The binder covered a patch of strands and loops where two tryptophans lay among polar side chains, offering both flat rings to rest on and partners for hydrogen bonds. The target was an AMP-activated protein kinase glycogen-binding domain-containing protein from Neocallimastigaceae. All structures and binding outcomes here were computed, with no experiment behind them.

Target: MTKQQNKNLQPVLFRWKFGGKKVFLTGTFDNWQVSVPMMLDPEAPEEHIATLYLDRSKTHEFKFIVDGTWRLSADFETCDDHSGNFNNVLYPLPPQLLQHRFSHSKMNYAIPNRR

Starting binder, 94 residues: SETVAEQAKQHGLTIELLDRGYDALEKKGDSEEIKLAKKVIKALKEVLKEKDPKKQEEKSEEFKKEVAKAFPGLSTNQGLGALMYLISVYLENQ

Predicted starting complex, target first:
Amino acid sequence: MTKQQNKNLQPVLFRWKFGGKKVFLTGTFDNWQVSVPMMLDPEAPEEHIATLYLDRSKTHEFKFIVDGTWRLSADFETCDDHSGNFNNVLYPLPPQLLQHRFSHSKMNYAIPNRR
Amino acid sequence: SETVAEQAKQHGLTIELLDRGYDALEKKGDSEEIKLAKKVIKALKEVLKEKDPKKQEEKSEEFKKEVAKAFPGLSTNQGLGALMYLISVYLENQ
């Protein structure tokens, strides 16, 4: 039963490189609950990272909370959230990429959407 | 589509927590930020207390207006997250 769930579930590395001391990630995947802390990258000590396993057949919208301020990253695409506001976005992967599980070492960052 | 009351429940925003958050904010003063947050809390409590679906929808629209004032640039669901975060910060500092 559970082995057939989440076949499109893949690791996605989020990176925040624009400063701040305390950085969170939030989005559709945590129902905007501000529940994903980002940690300093030992390999890039001024940058914050988080890895999430996300269903890459779906669209994911998100924002960063940097020292309490809600921010967008210039490293990801943005979309209109239908309330006059913008979010960062990851669009679904093409089907041919969904058939292969990416190892974490091969995908160290979220794949940008080609809009 | 989910109602404001359902979304608030998913964020863990109960009337008891809203009351505690209101009191914590009130102790910190009258800044515009605090005044706006207190209005959001009051409007959300009115939604959560209302049992008549039509009246609840009307109160939800008033709540959305207060969220837009207090948390510009956020959707209603994001504003509920921002409110919960703000309450948590002020309660921790009591």

The binder's first helix met target N31 and Q33 through Q10 and H11. A binder loop carrying G73 and L74 reached target N85 and W70. From the fifth helix, N77, Q78, A82 and Y85 covered a stretch that included target W32, W70 and V34. Each step mutated the working design, the best so far.

The first step, E2K, Q10D and T76A, gave a large gain in predicted affinity. In the first helix, D10 kept the backbone hydrogen bond to target Q33 but lost the bond to N31, while positions 2 and 76 had no steady contact before or after. Binder L74 and Q78 both gained contacts with target K63, which may have helped, though no single mutation could be credited. All three were kept.

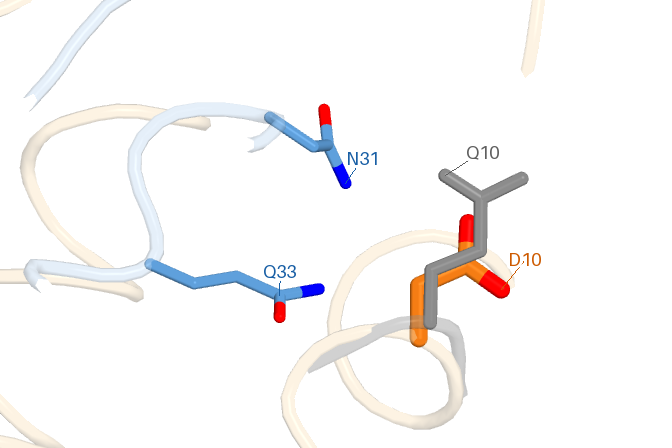
Q10D beside target N31 and Q33, with the old side chain gray, the new one orange and target residues blue. The close-ups each come from a single predicted structure, whose polar contacts are dashed; the text goes by what most predictions agree on, which may be fewer bonds.

With G73R, L74P and Q78M, predicted binding deteriorated sharply, leaving no reliable placement on the target. Binder Q78 had lain against target W32 and W70 while hydrogen bonding to K63, N85 and N87. Methionine lacks the amide for that network, and arginine and proline may have distorted the loop.

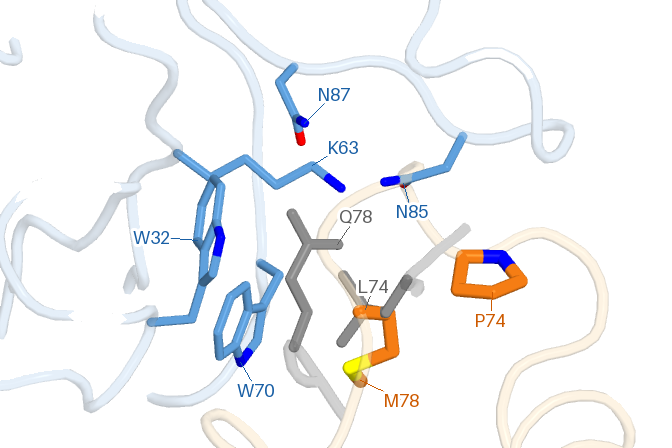
Q78M and L74P laid onto the earlier pose, with target W32, K63, W70, N85 and N87.

H11W, L74W and Q78V were predicted to reduce binding greatly, and the complex became uncertain. Bulky rings replaced side chains that had rested on target Q33, K63 and W70, and valine could not supply the hydrogen bonds of Q78.

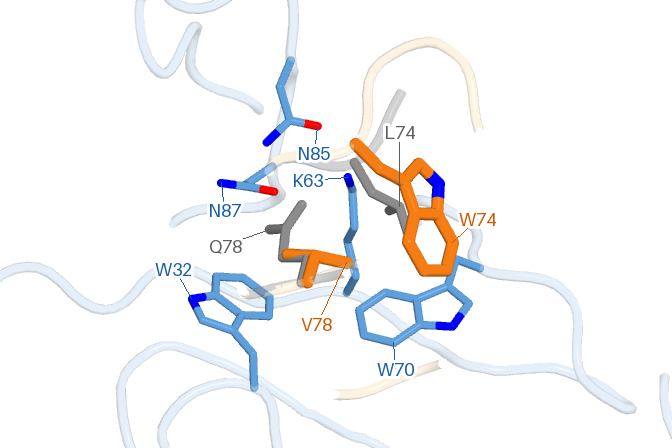
L74W and Q78V laid onto the earlier pose, near target W32, K63 and W70.

Carrying H11T and N77I, the modelled complex appeared less stable than the working design's. The small threonine only grazed target Q33, where histidine had sat snugly. I77 leaned on target W32 but gave up the hydrogen bond to N31, and the new nonpolar contact apparently did not cover the losses.

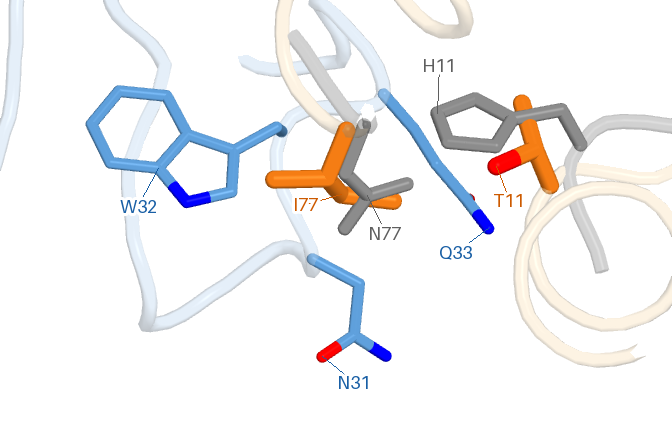
N77I and H11T with target N31, W32 and Q33.

S75G with Y85W made an impaired binder in the prediction. The larger ring at binder position 85 stayed on target V34 but traded F24 for G68, perhaps a poorer partner for an aromatic group. Loop position 75 remained marginal, and binder Q78 lost its bond to target N85.

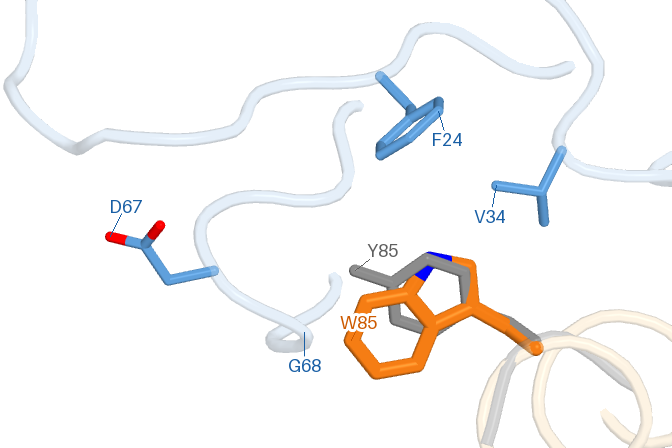
Y85W with target F24, V34, D67 and G68.

Next came S75L, G81Y and Y85Q, and a far looser predicted binder with no dependable pose. In the fifth helix, G81 had skimmed target W32, V34 and W70, probably leaving little room for tyrosine. Glutamine also removed the ring that had covered target F24 and V34.

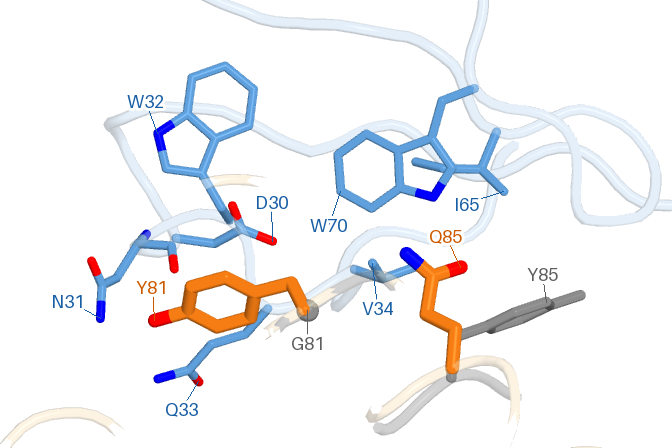
Y85Q and G81Y laid onto the earlier pose, near target W32, V34 and W70.

G73S, L74Y and A82S brought a large loss of predicted affinity, and the binder's position became unclear. G73 had bonded to target K63 through its backbone, possibly using a shape that glycine adopts most easily. The other mutations put a bigger and a more polar side chain where the binder had touched target W70.

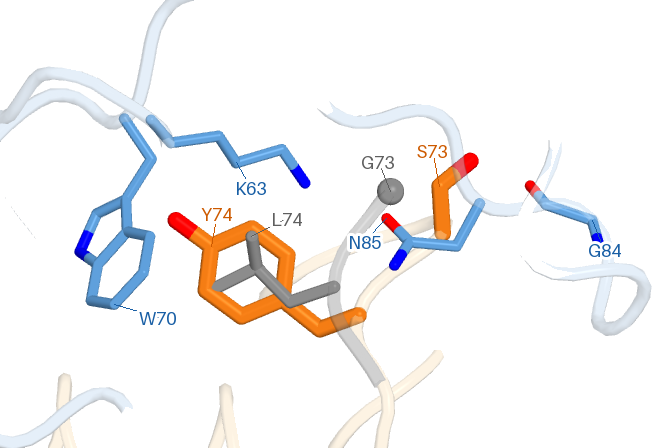
L74Y and G73S laid onto the earlier pose, with target K63, W70, G84 and N85.

Under D10E, G73L and A82V, computed binding fell steeply and no convincing complex emerged. The loop again lost its glycine, and branched valine may have crowded target W70 where alanine had fitted. D10 had bonded through its backbone, so its contacts said little about the effect of a longer side chain.

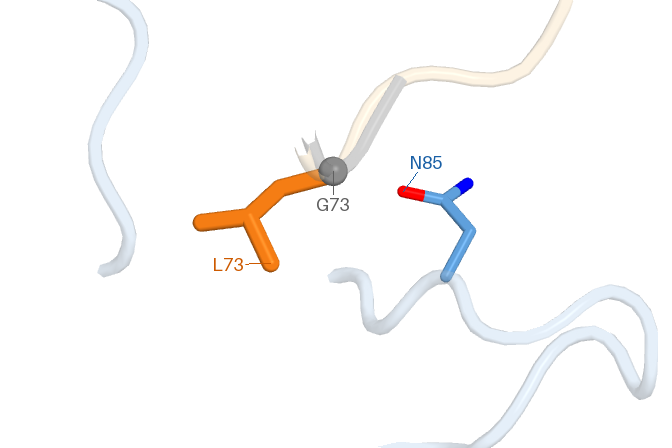
G73L laid onto the earlier pose, beside target N85.

N77A, Q78N and Y85A were expected to weaken binding severely, and gave no trustworthy pose. All three shortened side chains on the fifth helix, removing the group bonded to target N31, pulling back the central amide and stripping the ring from F24 and V34.

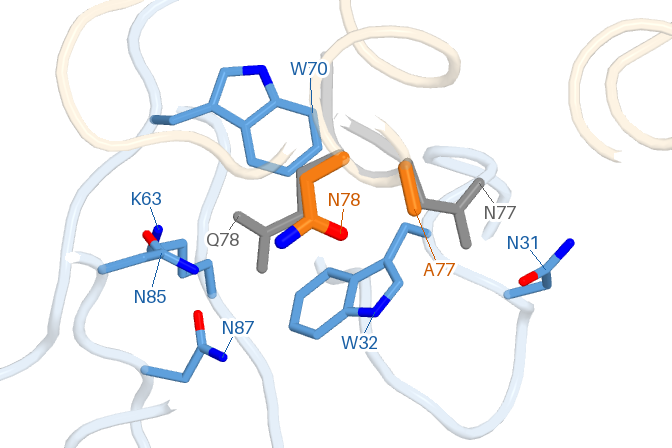
Q78N and N77A laid onto the earlier pose, near target N31, W32, K63 and W70.

With N77E and Q78N, the modelled complex appeared far less stable, its arrangement unresolved even with binder Y85 intact. Asparagine retains an amide but is one carbon shorter, perhaps too short to reach target K63, N85 and N87. The new charge near target N31 could also have contributed.

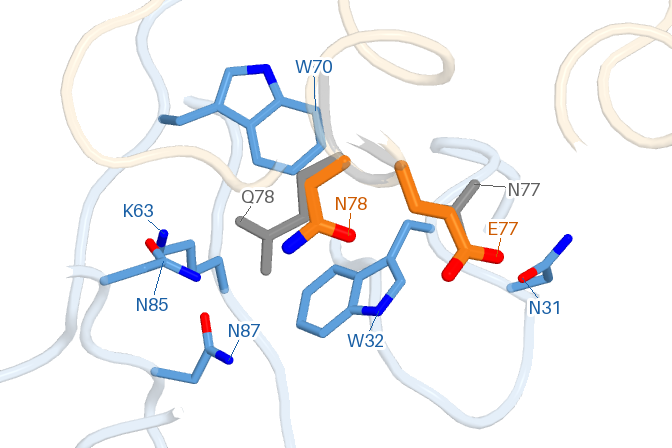
Q78N and N77E laid onto the earlier pose, near target N31, K63, N85 and N87.

L74T, N77Q and Q78H yielded a badly impaired binder by prediction, with no settled placement. Histidine can form hydrogen bonds, but its rigid ring may not match the geometry of glutamine beside the target's tryptophans. The side chains that had met target K63 and N31 from positions 74 and 77 changed shape too.

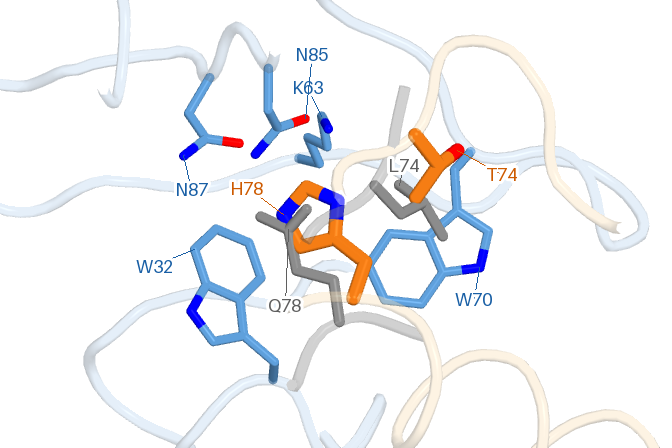
Q78H and L74T laid onto the earlier pose, near target W32, K63 and W70.

G73S, G81A and Y85V produced a much looser computed binder that could not be placed reliably. Both glycines gained side chains close to the target, and valine probably could not span target F24 and V34 as tyrosine had.

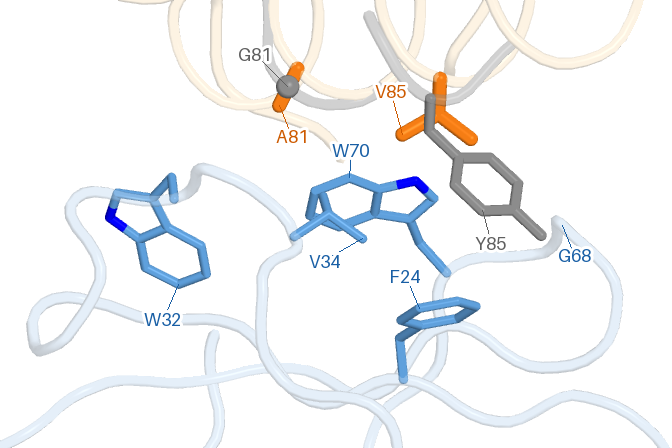
Y85V and G81A with target F24, W32, V34, G68 and W70.

Q78R with G81S caused a large predicted loss of affinity and left the pose in doubt. Arginine can stack on tryptophan, but here it would have brought positive charge toward target K63. Serine added bulk where the helix ran close to target W32.

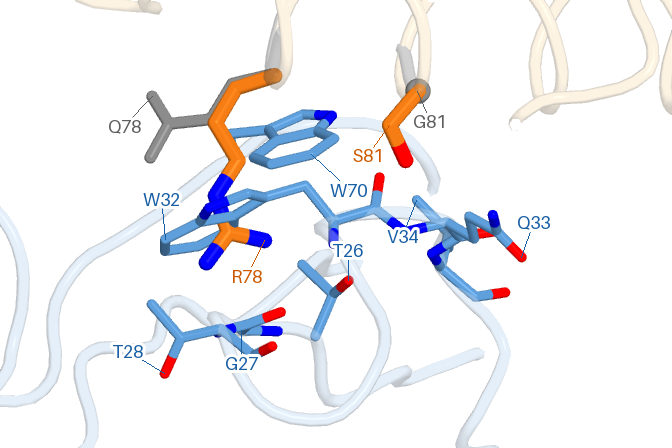
Q78R and G81S laid onto the earlier pose, near target W32, Q33, V34 and W70.

After L74M, S75N and Q78Y, predicted binding deteriorated heavily, with no credible complex. Tyrosine might seem suited to the target's tryptophans, but it is bulky and could hardly reproduce the bonds of Q78. The two loop mutations, near target W70 and N85, could not be separated from it.

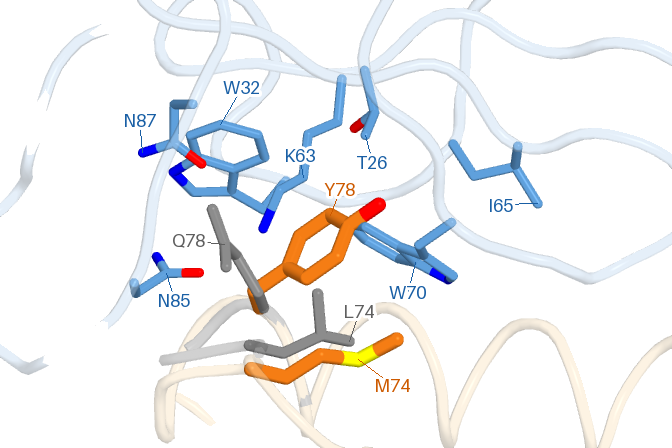
Q78Y and L74M laid onto the earlier pose, near target W32, K63, W70 and N87.

L74A with S88V was predicted to enhance binding greatly. A74 still touched target W70 but released K63, and binder P72 gained a backbone-to-backbone hydrogen bond with W70, suggesting that the smaller side chain let the loop settle closer. Binder H11 now lay against target N31 and hydrogen bonded to Q33, while D10 and N77 lost their bonds. Position 88 had no steady contact before or after, though an indirect effect remained possible. Both mutations joined the working design.

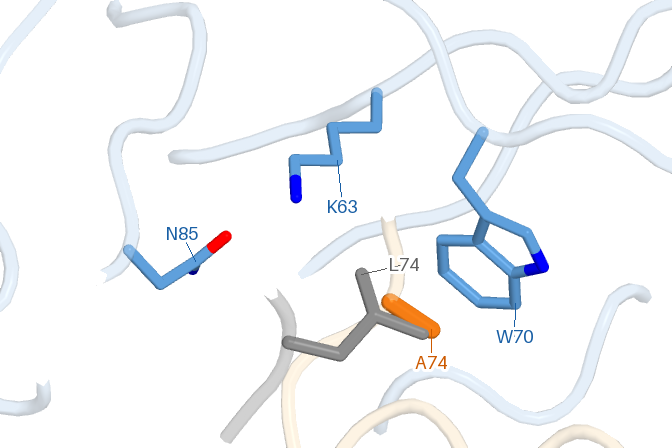
L74A with target K63, W70 and N85.

Carrying D10E, P72I and G81D, the computed complex appeared far less stable and lost its defined pose. D10 had only brushed target N31. Replacing proline may have loosened the backbone bonded to target W70, and aspartate put a charge in the narrow space by W32 and Q33.

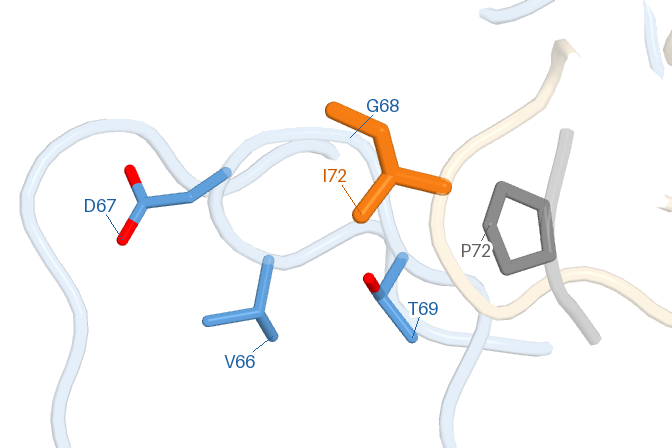
P72I laid onto the earlier pose, with target V66, D67, G68 and T69.

The best design carried E2K, Q10D, L74A, T76A and S88V. It was predicted to bind far better than the start, with a confidently modelled interface.

Final binder: SKTVAEQAKDHGLTIELLDRGYDALEKKGDSEEIKLAKKVIKALKEVLKEKDPKKQEEKSEEFKKEVAKAFPGASANQGLGALMYLIVVYLENQ

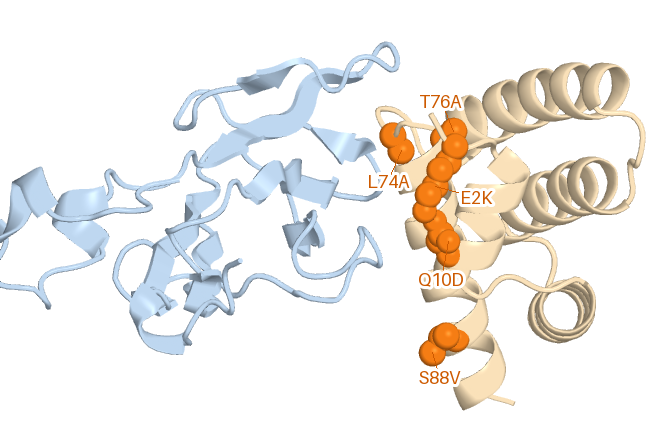
The final complex, target pale blue and binder pale orange, with side chains that differ from the start as orange spheres.

Because mutations always came in groups, the preferences of individual positions are inferences. The predictions favor glutamine at binder position 78, lying against target W32, K63 and W70 and hydrogen bonding to K63 and N87. Every variant that replaced it fared far worse. They also favor a compact binder loop, with P72 and G73 offering backbone bonds to target W70 and K63, a small A74 on W70, and S75 against N85.

Around that core, the models favor binder Y85 over target F24 and V34, H11 at target N31 and Q33, and M84 against Q33. They favor keeping binder G81 and A82 small, and avoiding bulky rings at position 74, any side chain at 73 or 81, and the loss of the amide or its reach at 78.